The target is a SET domain-containing protein from Xanthomonadales, possibly a single domain of it: MSKKIEARRSQIHGNGVFAIAPLKKGERIIRYRGALRTHADVDAEYGAIPEDGHTFLFTLNDDYVIDANVRGNVARWINHSCKPNCEAVFEESAGGDRRQDAIWIEALRDIAAGEELTYNYGIVLEERYTPALKRLWGCRCGARNCTGTMLQPKRKPAAKKAAKKAAKKKSGARRG

The starting design is a 75-residue minibinder: GRRYRVHPQPFVLHTFEEQIELLREELPDLDFSHPRKRGDFDIYEDDNARVNLRSARNRKGRIIYLAKIMRRKDQ

The binder's first strand pairs with the target strand running from Glu87 to Glu92. Elsewhere, binder arginines meet the target's acidic Asp43, Glu51, Asp62, Asp63 and Glu126, and the binder's helix lies against a basic stretch around target Arg155. All structures and changes in binding described here are computed, with none measured in an experiment.

Each variant makes replacements in the binder and is compared with the baseline, the best design so far.

What do Phe11Val, in the second strand, and His14Pro, in the following loop, do together?

Prediction: The modelled interaction gets much weaker, and the starting design remains the baseline. Phe11 only grazes target Val124 and Arg155, whereas Val11 rests against Arg155. However, the binder shifts, and its Glu25 stops packing against target Pro157 and Ala158. Either replacement could be responsible.

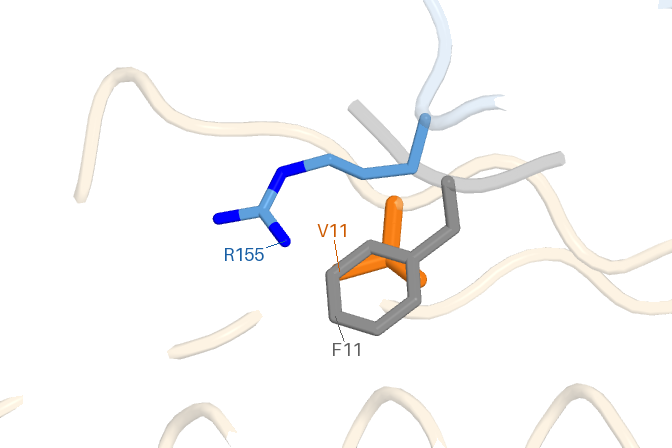
Phe11Val near target Arg155, with the old binder laid onto the new pose, the old side chain gray, the new one orange and the target blue. These views use one predicted model apiece and draw its polar contacts as dashes; the description keeps to bonds found in a majority of the models.

How does the binder fare with Leu22Tyr in the helix and Asn52Leu in the fifth strand?

Prediction: The modelled interaction gets stronger, and this variant becomes the baseline. Leu22 lies against target Arg155 and Pro157, while Tyr22 has no lasting partner. Leu52 settles against target Asn61 and Asp62, which Asn52 hardly reaches. Binder His7, Phe11 and Val12 also gain packing against target Tyr121, Val124 and Ile49, respectively. Closer packing may explain the gain, but neither replacement can be credited alone.

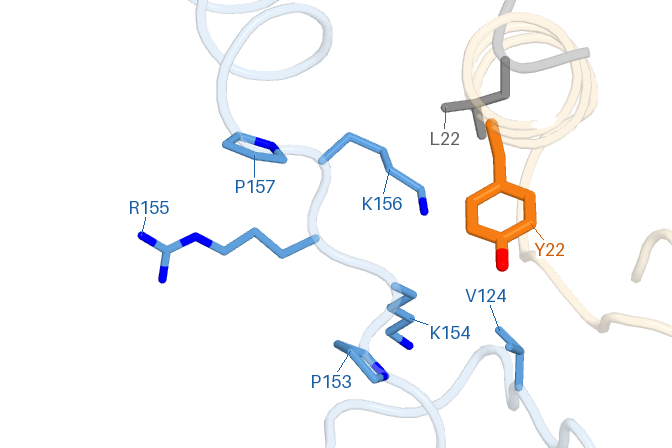
Leu22Tyr with target Val124 and Pro153 through Pro157.

What follows from Val12Phe in the second strand and Arg54Gln in the fifth?

Prediction: A much weaker modelled interaction, so neither is kept. Val12 nestles against target Ile49, Leu125 and Glu126 and makes a backbone hydrogen bond with Val124. Phe12 stays near that loop but loses Ile49 and the hydrogen bond, and the pose shifts. Gln54 gives up arginine's salt bridge to target Asp43. Both the added bulk and the lost charge are plausible causes.

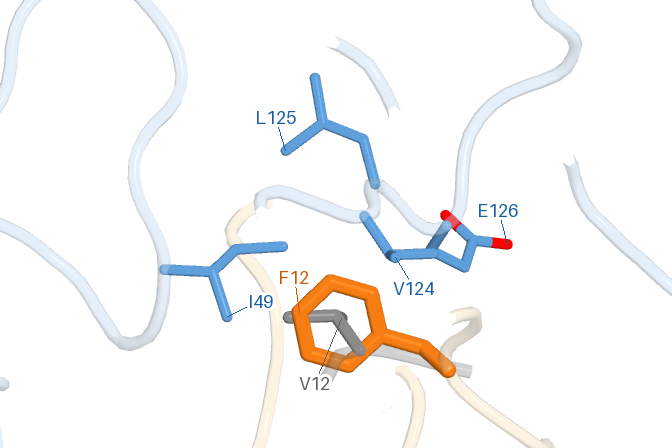
Val12Phe among target Ile49, Val124, Leu125 and Glu126.

What about Pro8Glu, in the loop after the first strand, with Phe41Ala in the fourth strand?

Prediction: The modelled interaction weakens sharply, and the baseline stands. Pro8 fits against target Phe58, Tyr119 and Tyr121, with a backbone hydrogen bond to Thr59. Glu8 merely brushes this aromatic patch, which probably suits a rigid, nonpolar ring better than a charge. Ala41 also loses phenylalanine's packing against target His39 and Asp62, so the cause may be shared.

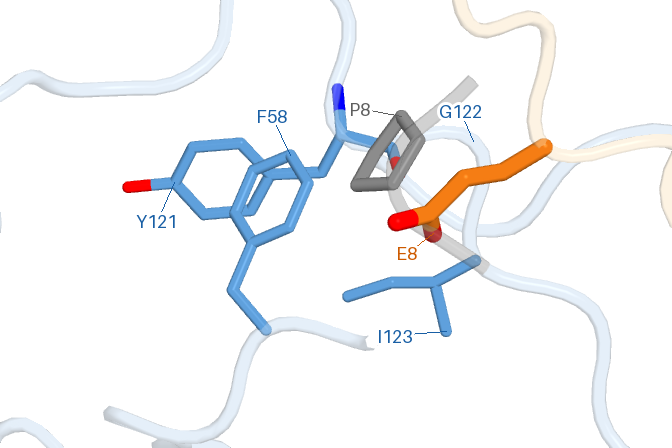
Pro8Glu near target Phe58, Tyr121, Gly122 and Ile123, with the old binder laid onto the new pose.

What does Val12Lys do by itself?

Prediction: It makes the modelled interaction much weaker and is dropped. Of valine's target partners, Lys12 retains only Glu126. Binder Pro8 and Gln9 also lose their hydrogen bonds to the target backbone. A long, charged side chain seems to fit poorly here and to unsettle the neighbouring loop.

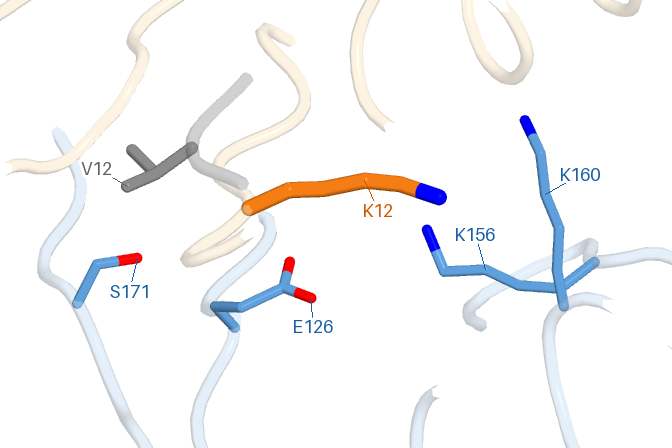
Val12Lys with target Glu126, Lys156, Lys160 and Ser171, with the old binder laid onto the new pose.

How does Arg5Ala, in the first strand, compare?

Prediction: The modelled interaction is about the same, and the baseline stays. Alanine gives up a salt bridge to target Glu87, and binder Lys73 loses its bridge to target Glu106. These charge pairs may add little because water competes for them.

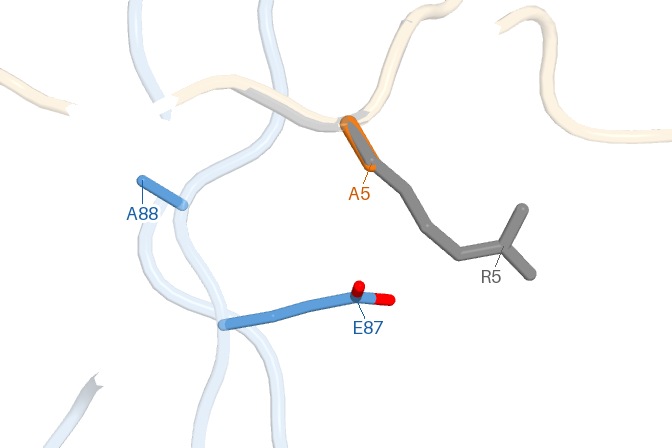
Arg5Ala beside target Glu87 and Ala88.

What happens when Glu26Asp shortens a side chain in the helix?

Prediction: Modelled binding hardly changes, so Glu26 remains. Neither residue holds a lasting contact with the target, which probably explains the tolerance.

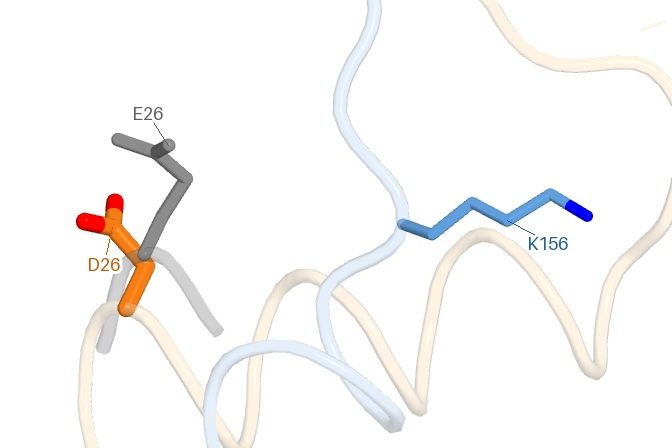
Glu26Asp with target Lys156.

What does His14Pro do on its own?

Prediction: The modelled interaction gets stronger, and Pro14 joins the baseline. Both histidine and proline lie against target Glu126. Elsewhere, binder Gln9, Tyr22 and Arg38 gain packing against target Thr55, Lys154 and Asp62, while binder Ile64 leaves target Ile49. Proline restricts the backbone and may hold the loop in a favorable shape. This casts suspicion on Phe11Val in the earlier pairing, although the baseline there is different.

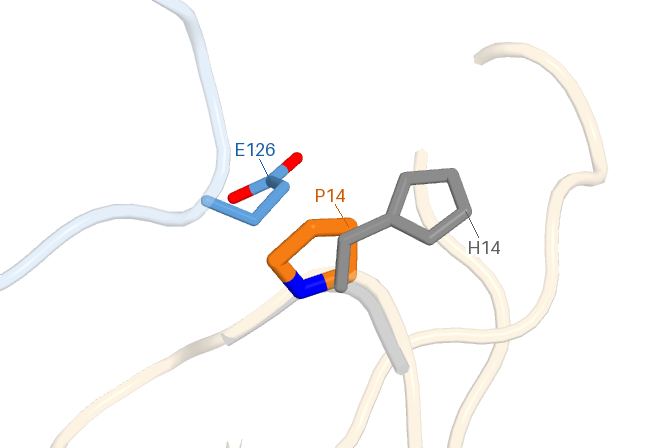
His14Pro beside target Glu126.

What comes of combining Phe41Asn with Met70Tyr in the sixth strand?

Prediction: The modelled interaction holds roughly steady, and neither is carried forward. Asn41 loses the ring's packing against target His39 and Asp62. Tyr70 keeps methionine's contact with target Phe90 and adds a hydrogen bond to the backbone of target Leu60. The effects may cancel, or both may be small.

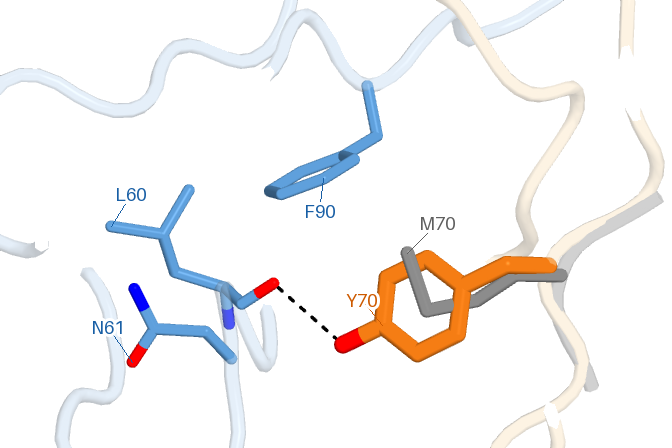
Met70Tyr with target Leu60, Asn61 and Phe90.

How does the loop replacement Gln9Arg fare?

Prediction: Predicted strength is essentially unchanged, so Gln9 stays. Glutamine touches target Pro50, Thr55 and Ile123 and hydrogen-bonds to the backbone of Leu57, while arginine keeps only Ile123. New packing of binder Tyr22 and Ile64 against target Val124 and Ile49 may compensate.

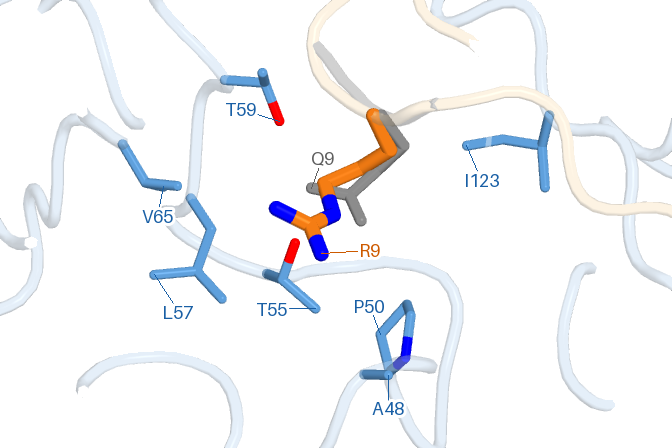
Gln9Arg with target residues including Pro50, Thr55, Leu57 and Ile123.

What is the effect of Arg38Tyr in the third strand with Arg59Glu in a loop?

Prediction: The modelled interaction stays about level, leaving the baseline in place. Tyr38 trades salt bridges with target Asp62 and Asp63 for packing against both and a hydrogen bond to Asp63. It also removes a positive charge near target Arg98. Glu59 turns a salt bridge with target Glu51 into a meeting of like charges. The contacts do not clearly explain why the pair costs so little.

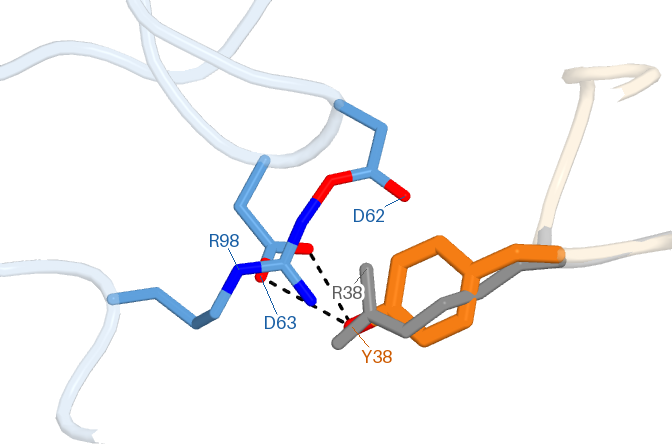
Arg38Tyr with target Asp62, Asp63 and Arg98.

What if Gln9His puts a ring in the loop?

Prediction: There is little change in modelled binding, and histidine is not adopted. It preserves packing against target Pro50, Thr55 and Ile123 but loses the hydrogen bond to Leu57, which again appears dispensable.

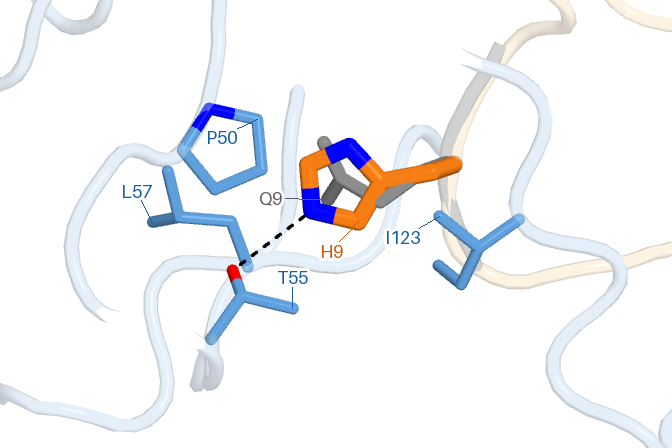
Gln9His among target Pro50, Thr55, Leu57 and Ile123.

What happens when Glu25Gln removes a charge from the helix?

Prediction: The modelled interaction is much as before, and so Glu25 stays. Glutamate only skims target Arg155 and Lys156. Gln25 gains a hydrogen bond from its backbone to that lysine, apparently with little benefit.

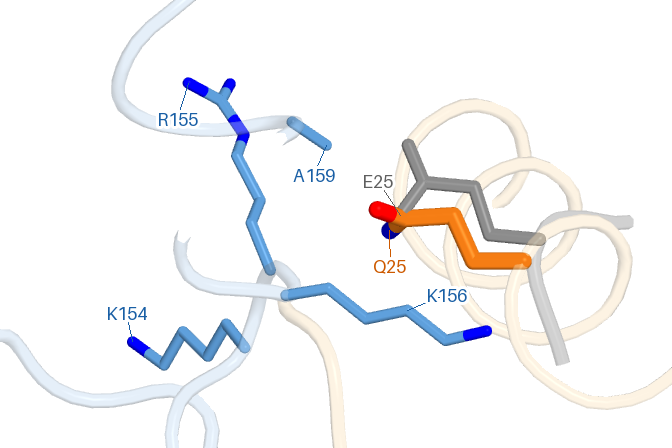
Glu25Gln near target Lys154, Arg155, Lys156 and Ala159.

How do Tyr4Ser in the first strand and Lys73Val near the binder's end perform?

Prediction: They leave the modelled interaction about equal to the baseline, which is retained. Ser4 keeps tyrosine's backbone hydrogen bonding and contact with target Phe90, suggesting that strand pairing matters more than the ring. Val73 loses salt bridges to target Glu87 and Glu106 and scarcely reaches Val89.

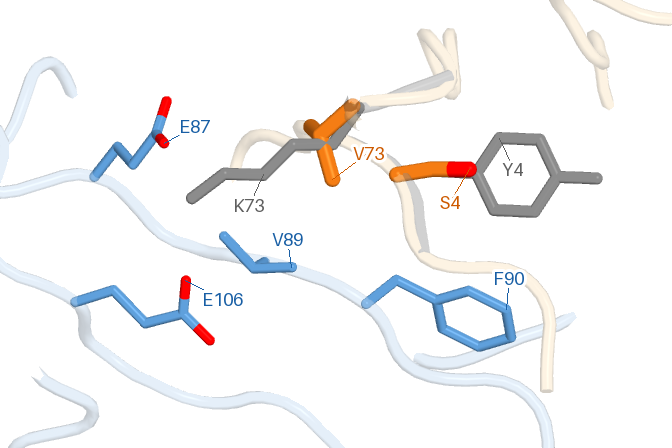
Tyr4Ser and Lys73Val with target Glu87, Val89, Phe90 and Glu106.

What do Val6Thr and His7Asn do, just after the first strand?

Prediction: The modelled interaction barely moves, and neither is kept. Thr6 retains target Phe58 and the backbone hydrogen bond with Ala88, but loses valine's packing along Ala88 to Phe90. Asn7 keeps histidine's hydrogen bond to the backbone of target Asn120 and its contact with Tyr121, losing Gly122. The preserved hydrogen bonds may be enough to hold the loop.

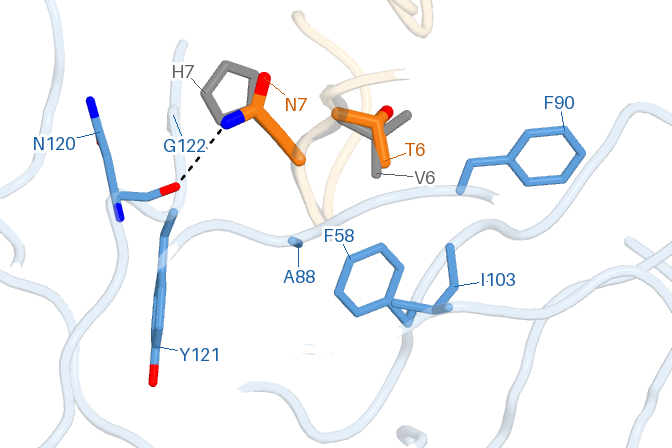
Val6Thr and His7Asn with target residues including Phe58, Ala88, Asn120 and Tyr121.

What about Leu13Gln in the second strand with Glu25Arg in the helix?

Prediction: Modelled binding is similar, and the baseline holds. Gln13 loses leucine's contact with target Lys154, as does binder Tyr22. Arg25 lies against target Arg155 despite their like charges, suggesting that charge at this binder position matters little.

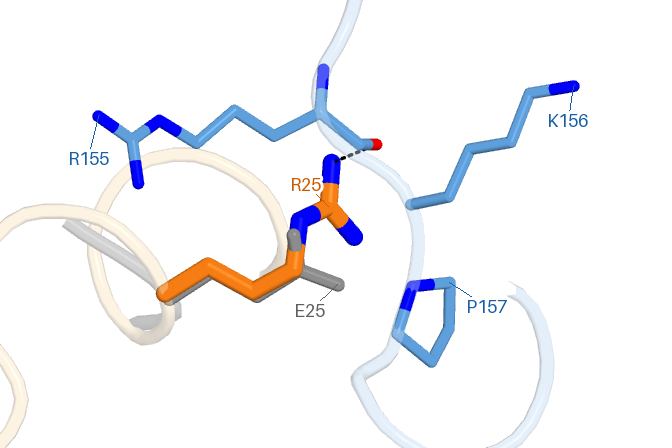
Glu25Arg near target Arg155, Lys156 and Pro157.

The best design carries Leu22Tyr, Asn52Leu and His14Pro, and its modelled interaction is much stronger than that of the start: GRRYRVHPQPFVLPTFEEQIEYLREELPDLDFSHPRKRGDFDIYEDDNARVLLRSARNRKGRIIYLAKIMRRKDQ

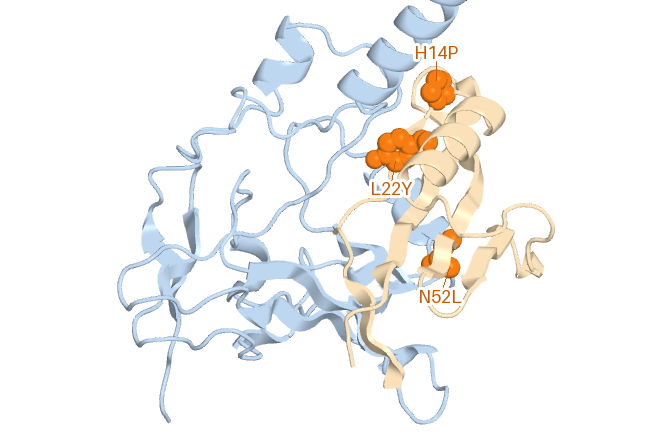
The final complex, with the target pale blue, the binder pale orange and side chains that differ from the start as orange spheres.

The predictions favor a binder whose residues 2 to 12 follow the target closely, making backbone hydrogen bonds with the target strand around Phe90, with Thr59 and with the loop around Val124. The clearest side-chain preference is for compact, nonpolar valine at binder position 12, against target Ile49 and Leu125. Proline is favored at binder position 14, as is the pairing of Tyr22 with Leu52. Binder Pro8 on the aromatic patch, Phe11 by target Val124 and Arg54 opposite target Asp43 also look worth keeping, though that evidence comes from paired replacements.

The predictions argue against lysine at binder position 12 and, less certainly, against a bulky ring there or an acid at position 8. They tolerate the replacements tried at binder positions 4 to 7, 9, 13, 25 and 26, as well as the loss of several salt bridges. Overall, they appear to reward a close fit along the target's backbone and nonpolar patches more than a match for every charge.